Biochemist: The target is a bacterial toxin 24 domain-containing protein from unclassified Methylococcaceae.

Target sequence: MYGIAYKQQALQLKKLNNNKNTVKVRTSNKEINFDLDGATHKGVETPHIQYSYPNTNKTTGRTFFNKDRKAIPDSMNQQDIRTVRNILKRRNNQ

Starting minibinder: MSEEDFREGSRDVVEIAREKGASEEFIERLRRKLESLRGVPNAAQALLSTLVFIAEEGPSDFSS

Computed backbone of the complex, before any changes:
Amino acid sequence: MYGIAYKQQALQLKKLNNNKNTVKVRTSNKEINFDLDGATHKGVETPHIQYSYPNTNKTTGRTFFNKDRKAIPDSMNQQDIRTVRNILKRRNNQ
Amino acid sequence: MSEEDFREGSRDVVEIAREKGASEEFIERLRRKLESLRGVPNAAQALLSTLVFIAEEGPSDFSS
């Protein structure tokens, strides 16, 4: 059950993520959103990966990360699942 | 993944490592690791995993 196994694994990871749909990893120039569950975007079901990019308000100096609404999400594969599992293990052991 | 995507992704990883305070010695080892990913299956996922590791752990040992 290749596709079903990924979804089931993502739902298990969601439980490790305090039942939140998305694991976010932010760098200075982008935010990587690992969507374990939730809405389908551009025909791509979860689990998938989306990217957000920074915009800084010139007046307040505050930075917001906004999704590229035109981008098609990347479906997560087994390596992506492993990557997210390692993130969550680290964060939960901090 | 395209050569352009690989080059851009590799540059991004190195840039983030530098921002996290990586030494030039670490950067050289990182560049060699990244080059070893060129053309391999799942290169895109390996680049992403490396970026995420550096973002979460900083420039530390990633020989696994």
């Amino acid at each position: 059950m290749y596709g079903i196994a990924y979804k089931q694994q993502a739902l298990q990871l969601k439980k490790l993520n305090n039942n939140k749909n998305t694991v976010k990893v932010r760098t200075s120039n982008k935010e990587i959103n690992f969507d374990l569950d939730g809405a389908t975007h551009k025909g791509v079901e979860t689990p998938h990966i989306q990217y957000s990019y920074p915009n800084t308000n010139k007046t307040t100096g505050r930075t917001f990360f906004n999704k590229d609404r035109k981008a098609i999400p990347d479906s997560m594969n087994q390596q992506d699942i492993r990557t997210v599992r390692n993130i969550l293990k680290r964060r939960n052991n901090q | 993944m395209s050569e352009e995507d690989f080059r851009e992704g590799s540059r991004d990883v190195v840039e983030i490592a530098r921002e996290k305070g990586a030494s030039e010695e670490f950067i050289e080892r990182l560049r060699r690791k990244l080059e070893s990913l060129r053309g391999v299956p799942n290169a895109a996922q390996a680049l992403l995993s490396t970026l995420v590791f550096i973002a979460e752990e900083g420039p530390s040992d990633f020989s696994s």

Structural biologist: All structures and binding outcomes here are computed, not measured.

Biochemist: The first trial changes binder Glu19 to Tyr, in helix 1, where the glutamate hydrogen-bonds to target Ser28. What happens?

Structural biologist: The variant is far less likely to bind, by the model, and has no reliable placement on the target. A bulky aromatic ring may be a poor substitute for a carboxylate beside this loop. The starting design remains the incumbent, the best so far.

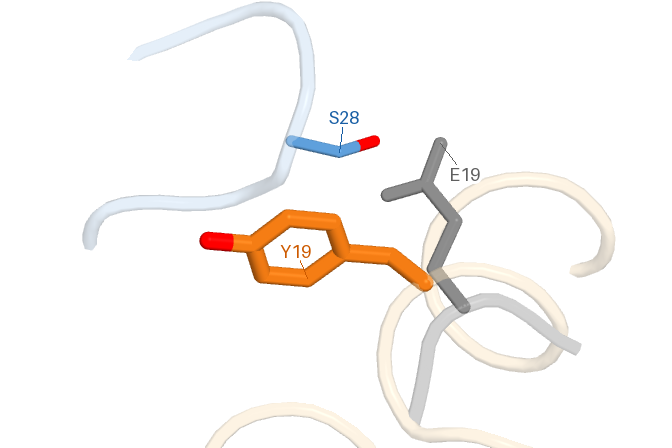
Binder Glu19 to Tyr beside target Ser28, with the old side chain gray, the new one orange and target residues blue. Only one of the repeated predictions is pictured each time, with dashes for its possible hydrogen bonds; the description keeps to bonds found in a majority of the models.

Biochemist: In helix 3, binder Gln45 rests against target Asn77 and Gln79. What about Gln45 to Leu?

Structural biologist: The modelled interaction gets much weaker, and no dependable complex emerges. Leucine probably suits these polar neighbors less well than an amide does.

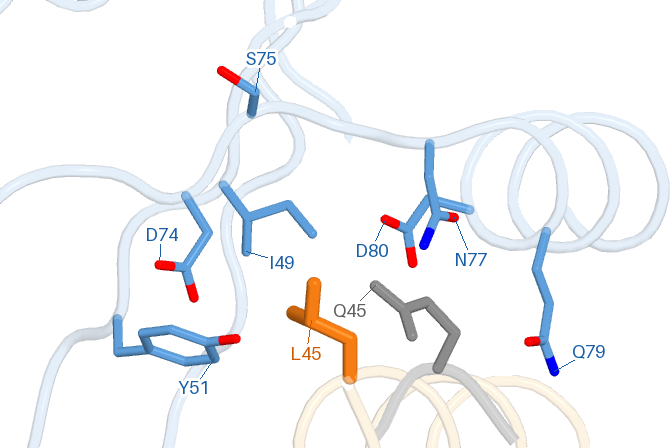
Binder Gln45 to Leu, with target residues including Asn77, Gln79 and Asp80.

Biochemist: Binder Ala43, also in helix 3, has no lasting target contact. How does Ala43 to Glu fare?

Structural biologist: It underperforms in silico. The glutamate finds no steady partner either, although binder Gln45 gains a hydrogen bond to target Asp80. The contacts don't explain the decline.

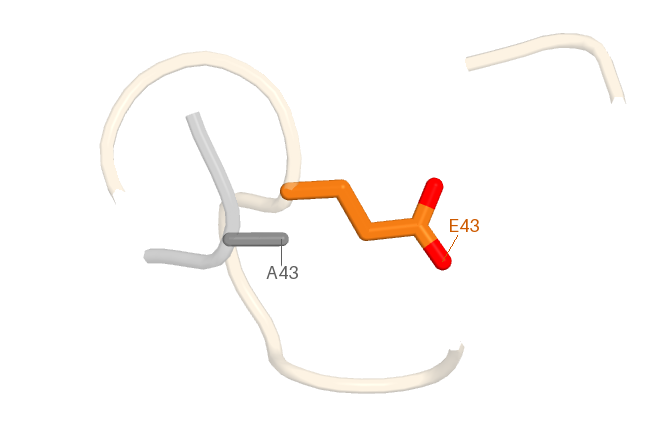
Binder Ala43 to Glu, with no target residue near enough to be drawn.

Biochemist: Back at the hydrogen bond to target Ser28, what does binder Glu19 to Gln do?

Structural biologist: It is predicted to impair binding, though less than tyrosine. Glutamine still touches Ser28 but loses the hydrogen bond, suggesting that the charged carboxylate is the better acceptor here.

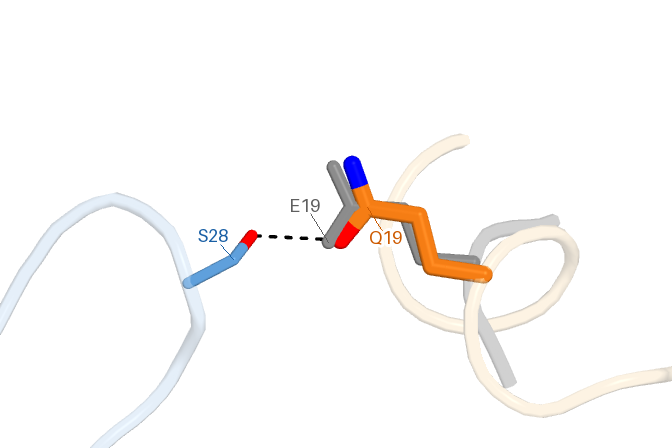
Binder Glu19 to Gln beside target Ser28.

Biochemist: Binder Ala55 in helix 3 just grazes target Val25 and Thr27. And Ala55 to Lys?

Structural biologist: That is computed to be strongly unfavorable, leaving the binder's position uncertain. A long, charged side chain may not fit where alanine approaches the target's strand.

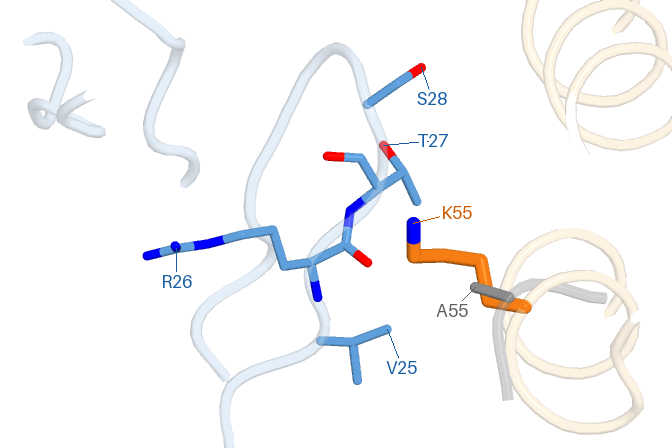
Binder Ala55 to Lys, overlaid on the earlier design's pose, near target Val25, Arg26, Thr27 and Ser28.

Biochemist: Binder Ile16 in helix 1 lies against target Thr27. What follows from Ile16 to Lys?

Structural biologist: By the model, binding becomes far less likely, with no clear docking arrangement. Isoleucine plausibly covers the threonine's methyl group, whereas lysine would bring a charge into a partly buried spot.

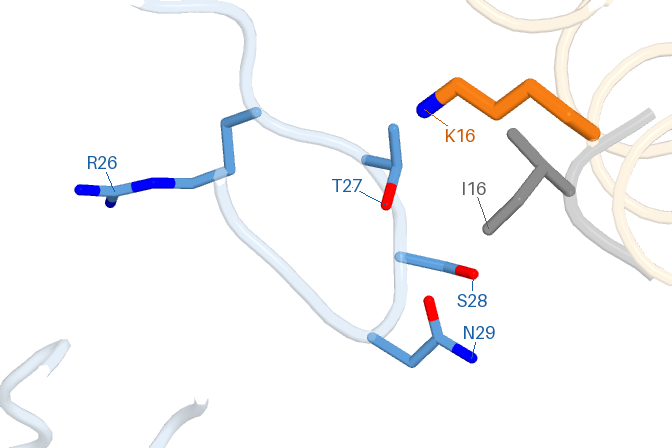
Binder Ile16 to Lys near target Arg26, Thr27, Ser28 and Asn29.

Biochemist: What about binder Gly9 to Leu? That helix 1 glycine has no consistent contact with the target.

Structural biologist: It underperforms badly in silico, and the complex is poorly defined. No lost contact accounts for this, though there may simply be no room for a large side chain.

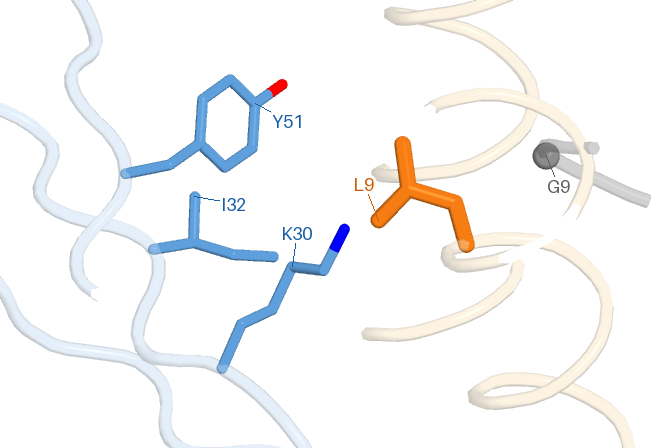
Binder Gly9 to Leu near target Lys30, Ile32 and Tyr51.

Biochemist: Binder Glu56 in helix 3 touches target Ile87, forms salt bridges with Arg90 and Arg91, and has a backbone hydrogen bond to Arg90. How does Glu56 to Thr turn out?

Structural biologist: It is predicted to impair binding severely, and no trustworthy pose remains. Threonine is short and neutral, so it presumably cannot replace the charge pairing with this basic stretch of target helix.

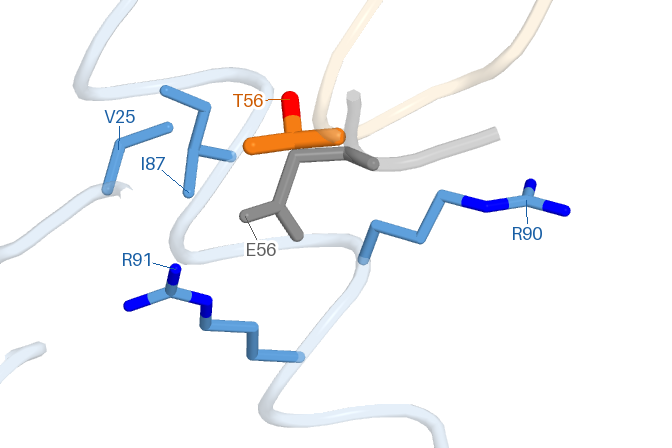
Binder Glu56 to Thr with target Val25, Ile87, Arg90 and Arg91.

Biochemist: Binder Leu48 in helix 3 nestles against target Ile32 and Phe34. What does Leu48 to Ile do?

Structural biologist: The modelled interaction weakens sharply, with no settled binding geometry. Both residues are hydrophobic and equal in size, so shape is the likely issue: isoleucine branches nearer the backbone and is less suited to a helix.

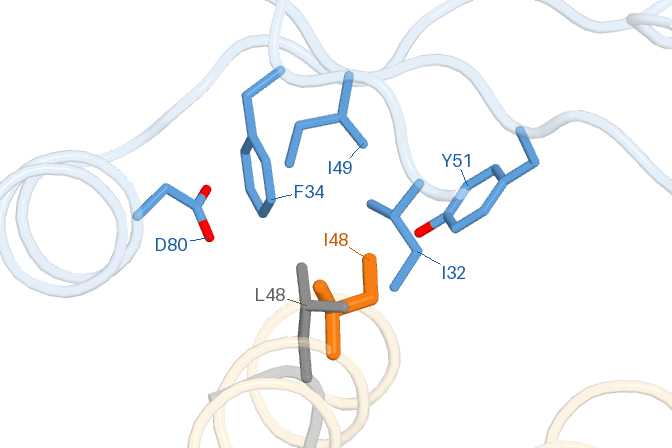
Binder Leu48 to Ile, with target residues including Ile32, Phe34 and Ile49.

Biochemist: Still on the starting design, binder Glu15 in helix 1 only brushes target Asn29. What about Glu15 to Ser?

Structural biologist: It is predicted to improve binding, and this variant becomes the incumbent. Serine makes no steady target contact, and binder Glu56 loses its salt bridge to target Arg90, so the contacts leave the gain unexplained.

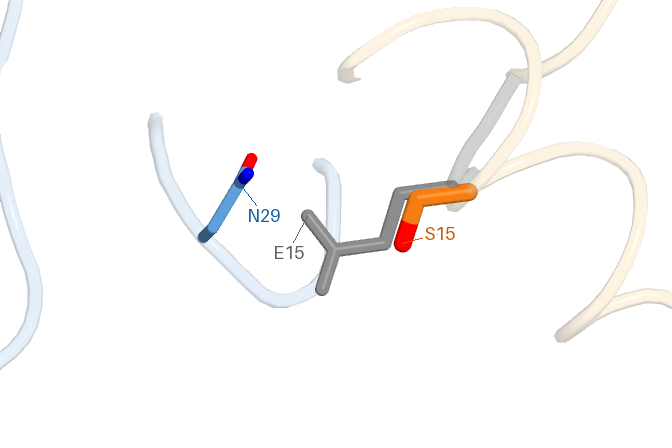
Binder Glu15 to Ser beside target Asn29.

Biochemist: With Ser15 carried forward, binder Leu51 in helix 3 leans on target Thr27. How does Leu51 to Gln compare?

Structural biologist: It is computed to be highly unfavorable. Glutamine hydrogen-bonds to target Lys30 and touches Ile32, while binder Glu19 gains packing against target Ser28. Those additions apparently fail to repay the loss of leucine's nonpolar contact.

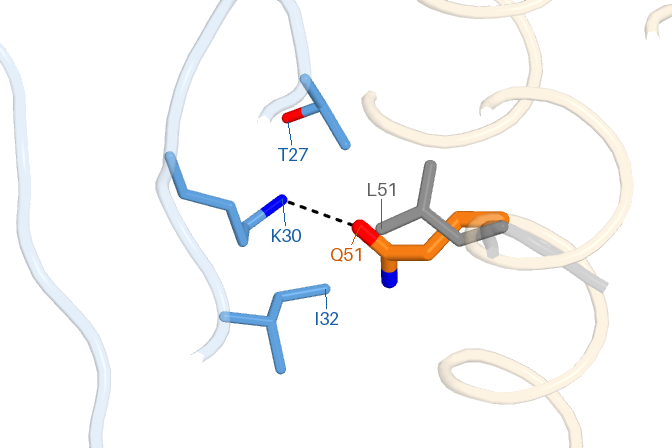
Binder Leu51 to Gln with target Thr27, Lys30 and Ile32.

Biochemist: Binder Val52 in helix 3 sits among target Val25, Phe34, Thr83 and Ile87. And Val52 to Ile?

Structural biologist: The design is much less likely to bind, by the model, and cannot be placed with confidence. This pocket between the target's strands and helix may be too snug for an extra carbon.

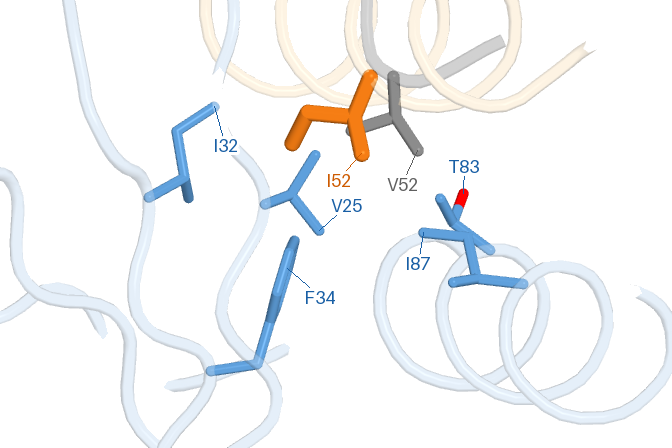
Binder Val52 to Ile among target Val25, Ile32, Phe34, Thr83 and Ile87.

Biochemist: In the incumbent, binder Gln45 contacts target Gln79. What comes of Gln45 to Phe?

Structural biologist: It greatly underperforms in silico, yielding no convincing complex. Together with the leucine result, this suggests that the polar patch tolerates hydrophobic replacements poorly.

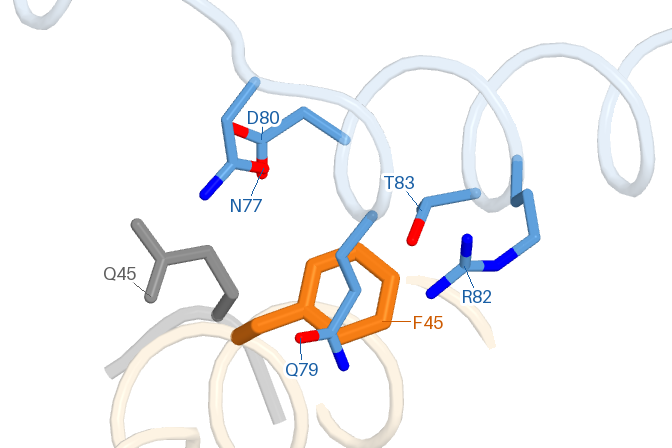
Binder Gln45 to Phe, overlaid on the earlier design's pose, with target residues including Asn77, Gln79 and Asp80.

Biochemist: Binder Phe53 in helix 3 makes glancing contact with target Arg90. What does Phe53 to Asp do?

Structural biologist: The modelled interaction gets stronger. Aspartate forms a salt bridge with Arg90, so the gain probably comes from trading a little-used ring for a complementary charge. The incumbent now carries Ser15 and Asp53.

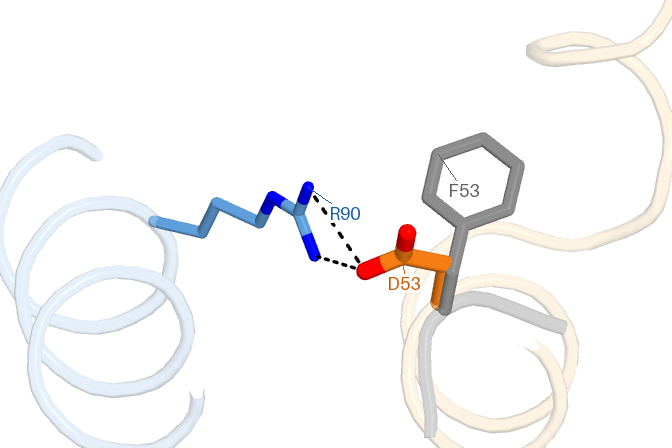
Binder Phe53 to Asp beside target Arg90.

Biochemist: In that design, binder Gln45 touches target Asn77 and Gln79. How about Gln45 to His?

Structural biologist: It is computed to be unfavorable. Histidine contacts target Asn77 and Asp80, hydrogen-bonding to the latter. Binder Leu48 gains contact with target Ile49, and binder Ser49 meets target Gln79 and hydrogen-bonds to Thr83. However, binder Asp53 loses its salt bridge to target Arg90, which may outweigh those gains.

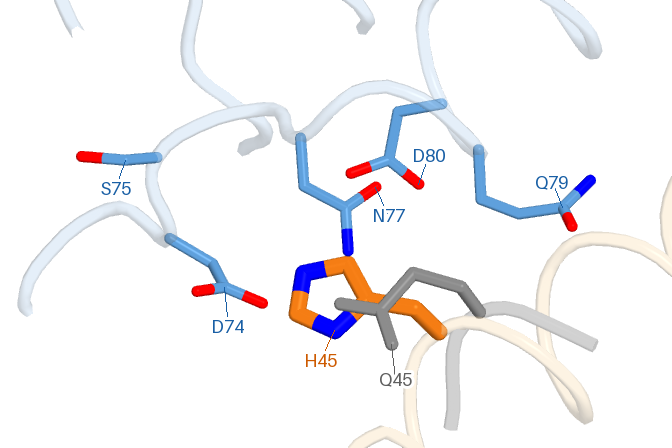
Binder Gln45 to His, with target residues including Asn77, Gln79 and Asp80.

Biochemist: The incumbent's Ser49, in helix 3, lightly touches target Thr83. What happens with Ser49 to Gln?

Structural biologist: It is predicted to impair binding greatly, and the bound arrangement becomes uncertain. The longer side chain may crowd the target's helix.

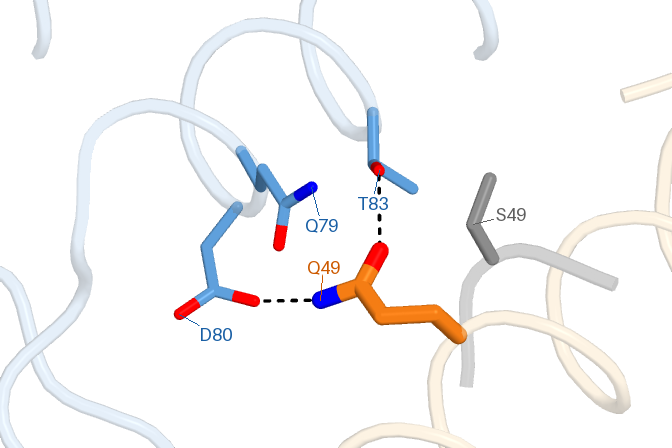
Binder Ser49 to Gln near target Gln79, Asp80 and Thr83.

Biochemist: Which design comes out best overall?

Structural biologist: The one combining Glu15 to Ser with Phe53 to Asp. By the model, it is far more likely to bind than the starting design, and its interface is predicted with confidence.

Final sequence: MSEEDFREGSRDVVSIAREKGASEEFIERLRRKLESLRGVPNAAQALLSTLVDIAEEGPSDFSS

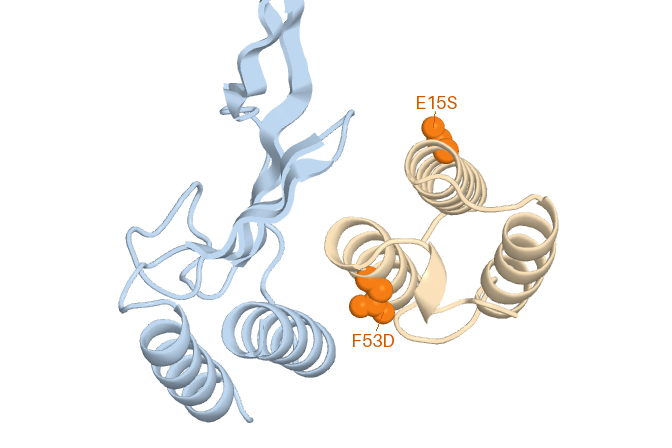
The whole final complex, with the target pale blue, the binder pale orange and the changed side chains, Ser15 and Asp53, as orange spheres.

Biochemist: So what does this target want from a binder?

Structural biologist: The predictions favor a closely fitted hydrophobic center on binder helix 3: Leu48 against target Ile32 and Phe34, and Val52 among target Val25, Phe34, Thr83 and Ile87. Even isoleucine is disfavored at both positions. Binder Ile16 and Leu51 supply nonpolar cover for target Thr27.

Around that center, they favor acids facing the target's basic residues. Binder Asp53 and Glu57 pair with target Arg90, binder Glu56 with target Arg91, and binder Asp12 with target Lys30. The target's loops take polar partners: its Ser28, Asn29 and Asn77 hydrogen-bond to binder Glu19, Asp12 and Asn42, respectively. Glutamine is preferred over every replacement tried at binder position 45, and serine over glutamate at 15, though the latter has no evident contact explanation.

The predictions argue against putting long or bulky side chains at binder Gly9, Ser49 and Ala55, adding an acid at 43, or giving up those at 19 and 56. They also discourage making the hydrophobic contacts polar, even when the replacement brings a new hydrogen bond.